# Shaping a nanobody for a C-type lysozyme inhibitor domain-containing protein

Our target is a C-type lysozyme inhibitor domain-containing protein from Rhodobacterales.

Target sequence: MRALAATVAFAALAACGDRSSVATYTCPRGPDLTVEYSDAGATLYFPDGRSELLPRPDPERPNLYAKPGYRWSTGGRDGRLDQGSASYICDQMRG

Starting nanobody, numbered sequentially along the chain: EVQVVESGGGLVQPGGSLRLSCAASGFTFSFITYDMGWYRQAPGNQHERVAIIFDNGNAQYPDSVKGRFTISRDNAKNTGYLQMNSLKSEDTAVYYCATGVLYSGGRYERYWGQGTQVTVSS

Computed backbone of the complex, before any changes:
């Protein structure tokens, strides 16, 4: 399903992104992610509809979001997802 | 600041081989680890990741180069290598190395080299 998904997705996204920072990422060989950043941490929305809230486990590490089995590390337009022993490098999408 | 320098590009005939090197330096005490990847861009095309290797040694390749390209790293030298075998004319491109650095504060940043030309031509 690659045809014009960006245009259709924008209509759906208008209702969702108003209370916190939201970014979308392409992660080659891994799951494409929508990430919602809030005071509670980073919520990862996976393509299968699952979501995982990753808190900030250490206030001295403000770009680290983690819980058992998951780590999301960010900076600039990039992120690294660690899930178990697998790692994925993710690029933020624009549109 | 982290610096990344590529070398090993050149002109080679179809079916030939080249080995590219990527030397990273300037890591600060705050870094935890890094990954190392190779990207290529031919004129008029979007860039494509052709290999990445993580700190645990796991590597990933797209189908276009799988079986022909092999990435490796020498952690003692902070140097990665891309062995390119069975080269084809469509492999002609500028090849860029990138290192993604994970810092102790949880930040992840990618640093890019300036590129090395690979030309496959009879």
């Amino acid at each position: 399903m690659r045809a014009l998904a960006a245009t259709v997705a924008f209509a759906a996204l208008a209702a969702c992104g108003d209370r916190s920072s939201v970014a979308t990422y392409t992660c080659p060989r891994g799951p494409d992610l929508t990430v919602e950043y809030s005071d509670a941490g980073a919520t990862l929305y996976f393509p299968d509809g699952r979501s995982e809230l990753l808190p900030r486990p250490d206030p001295e590490r403000p770009n680290l979001y983690a819980k058992p089995g998951y780590r999301w590390s960010t900076g600039g337009r990039d992120g690294r997802l660690d899930q178990g022993s697998a790692s994925y490098i993710c690029d933020q999408m624009r549109g | 600041e982290v610096q990344v320098v590529e070398s090993g590009g050149g002109l080679v005939q179809p079916g030939g081989s080249l080995r590219l090197s990527c030397a990273a330096s300037g890591f600060t005490f705050s870094f935890i680890t890094y990954d190392m990847g190779w990207y290529r861009q031919a004129p008029g095309n979007q860039h494509e990741r052709v290999a990445i290797i993580f700190d645990n040694g796991n590597a990933q390749y797209p189908d276009s180069v799988k079986g022909r390209f092999t990435i490796s790293r020498d952690n003692a030298k902070n140097t990665g290598y891309l062995q390119m075998n069975s080269l084809k004319s469509e492999d002609t491109a500028v090849y860029y190395c990138a290192t993604g650095v994970l810092y102790s504060g949880g930040r992840y940043e990618r640093y890019w080299g300036q590129g090395t030309q690979v030309t496959v031509s009879s």

Every structure and binding effect here is a computed prediction, not an experimental measurement.

## The CDR3 loop, with CDR1

We begin with T33S in the binder's CDR1 and G105S in its CDR3. The sequence containing both is predicted to bind more tightly, and becomes our template, the best design so far. S33 now brushes target R80, while position 105 trades a backbone hydrogen bond with target N63 for a light touch on R61. Elsewhere, binder R49 gains a hydrogen bond to target P28's backbone. That may help, but we cannot credit either mutation alone.

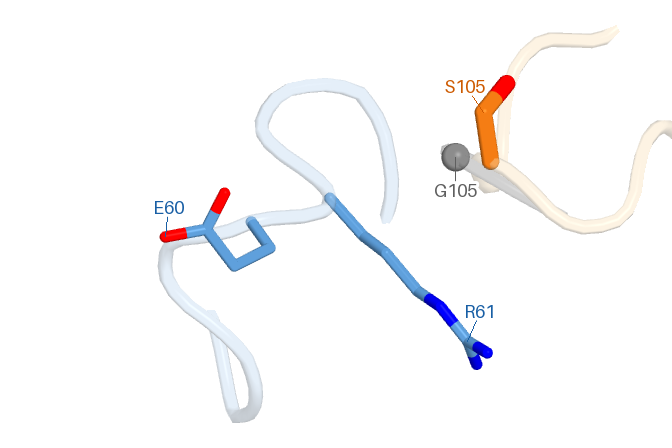
G105S near target E60 and R61, with the old side chain gray, the new one orange and target residues blue. Dashes in these pictures mark polar contacts in a single prediction; the text follows the consensus of the predictions, so the two can differ.

With S104D and Y108L, the binder's predicted hold tightens, so both join the template. Position 104 keeps its backbone hydrogen bond to target R61. The leucine covers less than the tyrosine did, but still rests on target T74, D78 and G79. Binder R110 loses its salt bridge to target D91, while binder D63 gains one to target R29 and binder F54 reaches target Y88. Perhaps the benefit lies in that wider resettling.

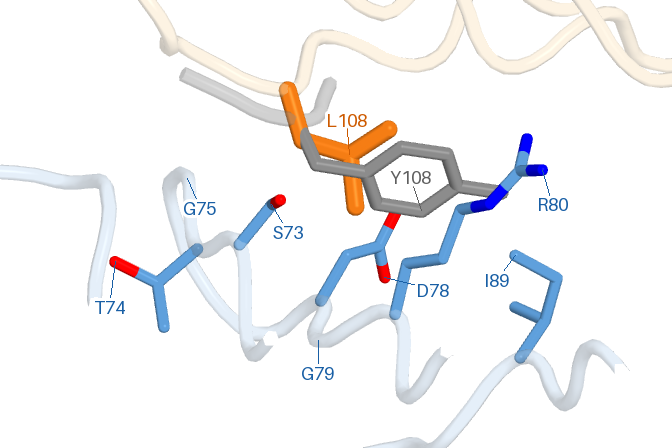
Y108L beside target S73 to G75, D78 to R80, and I89.

Pairing S105E with R110K yields a binder expected to grip far less firmly than the template. The variant has no reliable placement, so we reason from the old contacts. S105 grazes target E60 and R61, and R110 forms a salt bridge with target D78. Glutamate might be repelled by E60, or lysine might miss arginine's geometry.

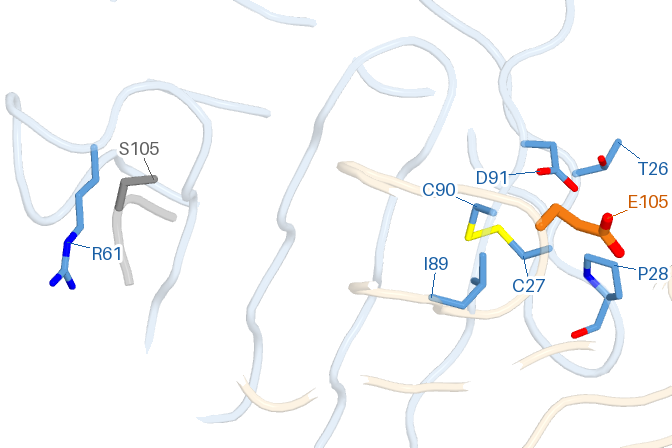
S105E laid onto the earlier design's pose, with target residues including P28, R61, I89 and D91.

## Around CDR2 and CDR3

The thing to know about N56D, in CDR2, is that it greatly weakens the predicted interaction. N56 only skims target S85, and the variant finds no convincing position. A similar shape with an added charge proves costly, and that faint contact does not tell us why.

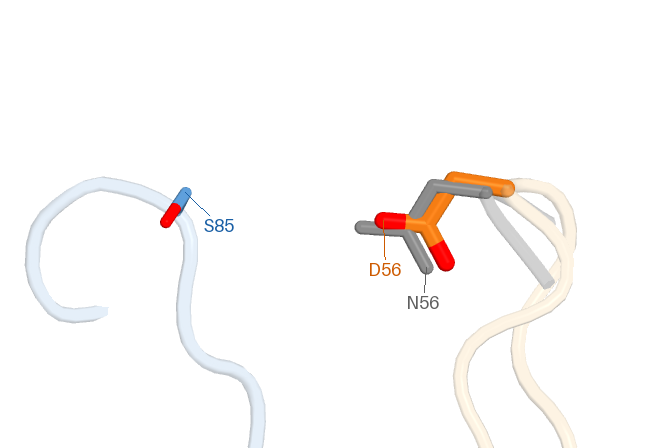
N56D laid onto the earlier design's pose, near target S85.

The sequence containing L102D and D104E, both in CDR3, binds far more loosely in the model, with no dependable pose. In the template, L102 lightly meets target R71 and S73, and D104 bonds to target R61 through its backbone. Swapping a hydrophobic side chain for a charge may unsettle the loop, though this trial cannot separate the mutations.

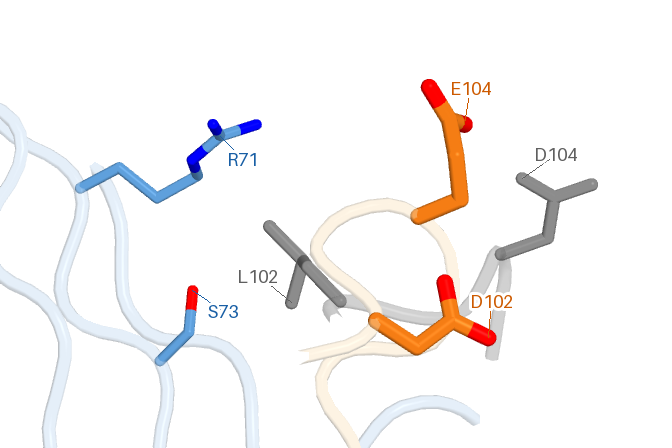
L102D and D104E laid onto the earlier design's pose, with target R71 and S73.

With Y61W, in CDR2, the computed hold loosens. The backbone hydrogen bond to target R29 fades to a graze, and binder F54 comes off target Y88. The larger ring may shift this stretch of the binder: even a backbone contact can depend on the side chain.

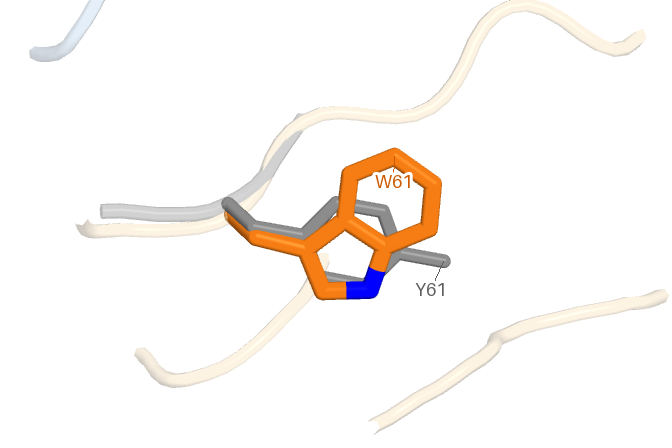
Y61W, with no target residue close enough to be drawn.

Combining Q60G in CDR2 with G106T in CDR3 yields a far weaker predicted grip and no trustworthy pose. Q60 lies against target R29 and hydrogen-bonds to the backbone of target S87, using a side chain that glycine lacks. G106 sits lightly among target R61, N63, L64, S73 and T74, where a branched threonine might fit awkwardly. Either could be responsible.

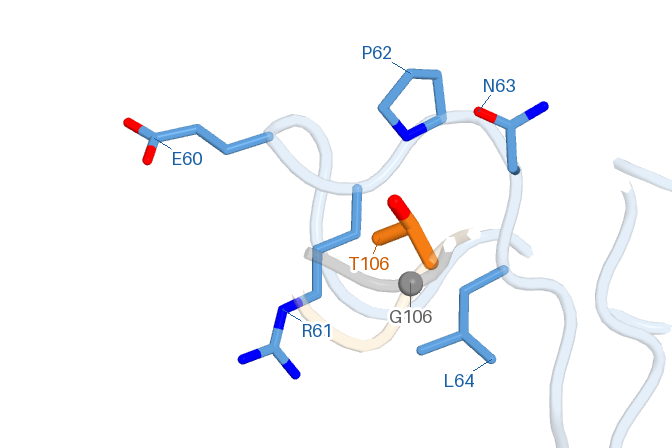
G106T laid onto the earlier design's pose, beside target E60 through L64.

The thing to know about L102F with D104G is that the pair sharply weakens the modelled interaction, leaving the pose unresolved. Glycine could in principle keep the backbone bond to target R61, though it adds flexibility. Both trials replacing L102 fare badly, so that leucine may support CDR3's shape, but both also change position 104.

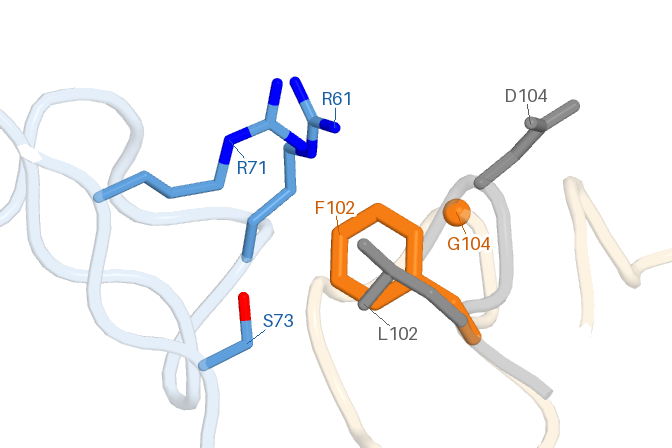
L102F and D104G, with target R61, R71 and S73.

## The target's strands and flanking loops

G100F, in CDR3, yields a binder predicted to grip far more firmly, and it becomes the template. Glycine makes no lasting contact, whereas phenylalanine lies against target D78 and I89, probably filling an empty space over the strands. Binder D35 also moves from target I89 into a salt bridge with target R80, which binder F54 stops leaning on. This time, one mutation earns the credit.

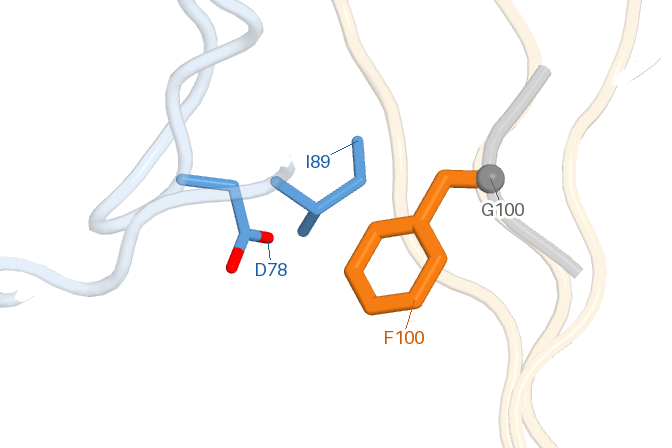
G100F with target D78 and I89.

The sequence containing Q60N and R107D is expected to bind more loosely than this template. The shorter N60 still meets target R29 but loses the hydrogen bond to target S87's backbone. Position 107 exchanges packing against target N63 for a hydrogen bond to it. Recalling Q60G, we may suspect that glutamine's reach matters, although neither trial isolates it.

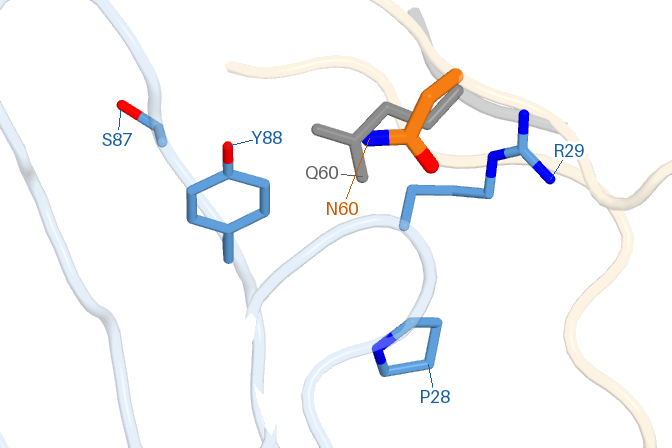
Q60N with target P28, R29, S87 and Y88.

With L108N, the predicted hold loosens greatly, and no clear pose emerges. L108 covers target T74, D78, G79 and R80, and its backbone bonds to that of T74. Asparagine is similar in size but polar. Since tyrosine also packs here, the site seems to want a substantial nonpolar surface.

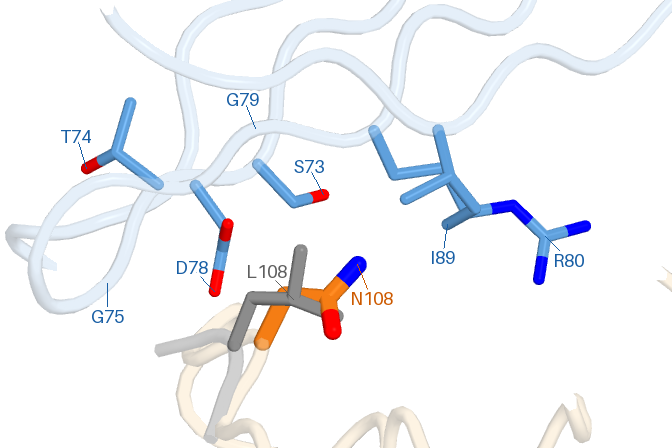
L108N with target S73 to G75, D78 to R80, and I89.

The thing to know about D35S in CDR1, together with D104W, is that the predicted interaction stays about the same, so we keep the template. Position 35 gives up its salt bridge with target R80 and merely brushes target I89. Tryptophan keeps the backbone bond to target R61 and adds packing against target E60 and R61, while binder S105 gains a backbone bond with target L64. Losses and gains may cancel.

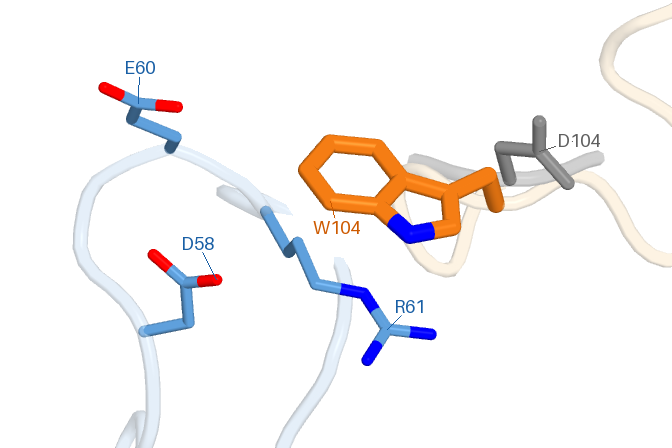
D104W with target D58, E60 and R61.

D55Q with G106Y yields a binder that grips about as firmly in the model, and the template stands. CDR2 loses its salt bridge from position 55 to target R80, while the tyrosine settles against target R61, L64 and R71. This may be another even trade. It also suggests that size alone at 106 does not explain the trial containing G106T.

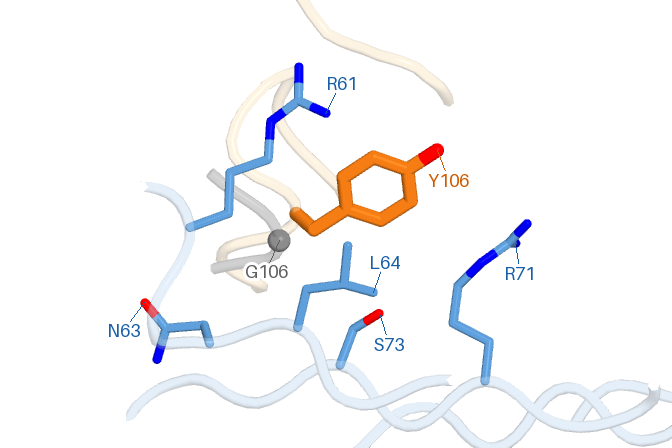
G106Y with target R61, N63, L64, R71 and S73.

## The face around target R80 and I89

The sequence containing F54W and S105G is predicted to bind much more loosely, with no reliable placement. F54, in CDR2, rests on target S87, Y88 and I89, where tryptophan may be too bulky. In this template S105 has a backbone bond with target N63, but so does glycine in the starting design. Suspicion therefore leans toward F54W, without proof.

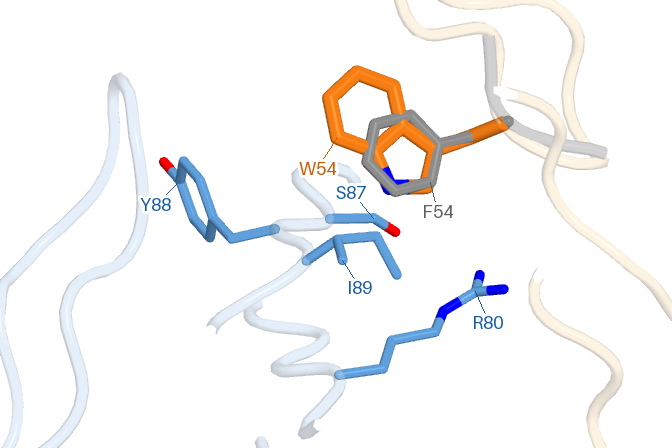
F54W with target R80, S87, Y88 and I89.

With F54N and L108R, the computed hold loosens drastically, and the pose is uncertain. Two hydrophobic side chains that pack against the target's strands become polar or charged. Arginine would also bring a positive charge near target R80. Either mutation could account for the loss.

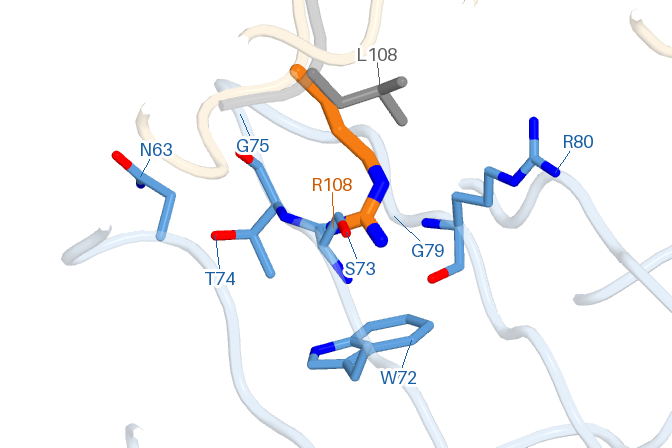
L108R laid onto the earlier design's pose, with target residues including T74, G79 and R80.

D35Q yields a binder expected to grip less firmly than the template. Glutamine leans on target I89, but being neutral, it cannot keep the salt bridge with target R80. This single mutation suggests that the charge is useful, and fits the idea that D104W compensates for D35S.

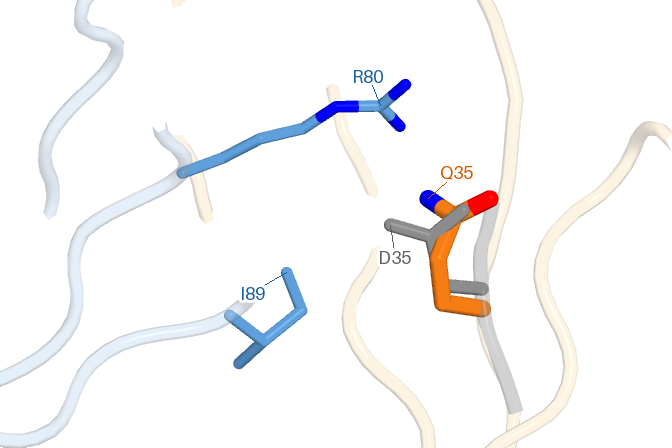
D35Q with target R80 and I89.

## The whole interface

The best design overall is the template from the G100F trial. It carries T33S, G100F, S104D, G105S and Y108L, and is predicted to bind far more tightly than the start, with a confidently modelled interface.

Final sequence: EVQVVESGGGLVQPGGSLRLSCAASGFTFSFISYDMGWYRQAPGNQHERVAIIFDNGNAQYPDSVKGRFTISRDNAKNTGYLQMNSLKSEDTAVYYCATFVLYDSGRLERYWGQGTQVTVSS

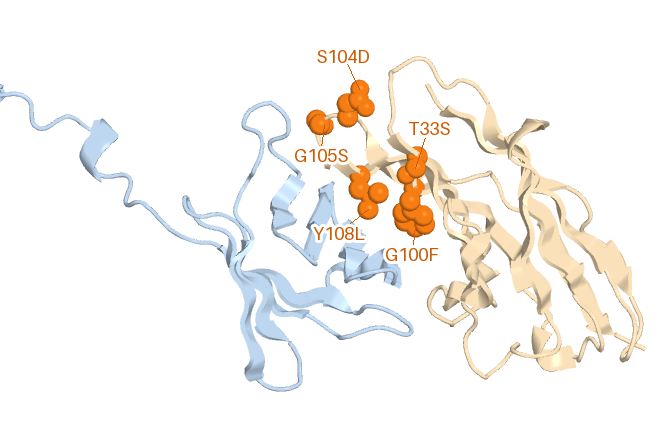
The final complex, target pale blue and binder pale orange, with side chains that differ from the start as orange spheres.

So what does this target want? The predictions favor hydrophobic cover for its strands: binder F100 over target D78 and I89, binder L108 over target T74 and D78 to R80, and binder I52 and F54 around target I89. Single mutations make the clearest case for positions 100 and 108.

Around that core, they favor complementary charges: binder D35 and D55 facing target R80, binder D63 facing target R29, and binder R110 facing target D78. Binder Q60 has the length to reach target S87's backbone, while CDR3 uses its own backbone to hold target R61, N63 and T74. Binder positions 104 and 106 accept large aromatics, though without net gain in the pairs tried.

On the binder, the predictions disfavor asparagine at 108, glutamine at 35, aspartate at 56 and tryptophan at 61. Paired mutations also advise caution about replacing F54, Q60 or L102. And as N56 shows, a residue with little target contact is not necessarily free to change.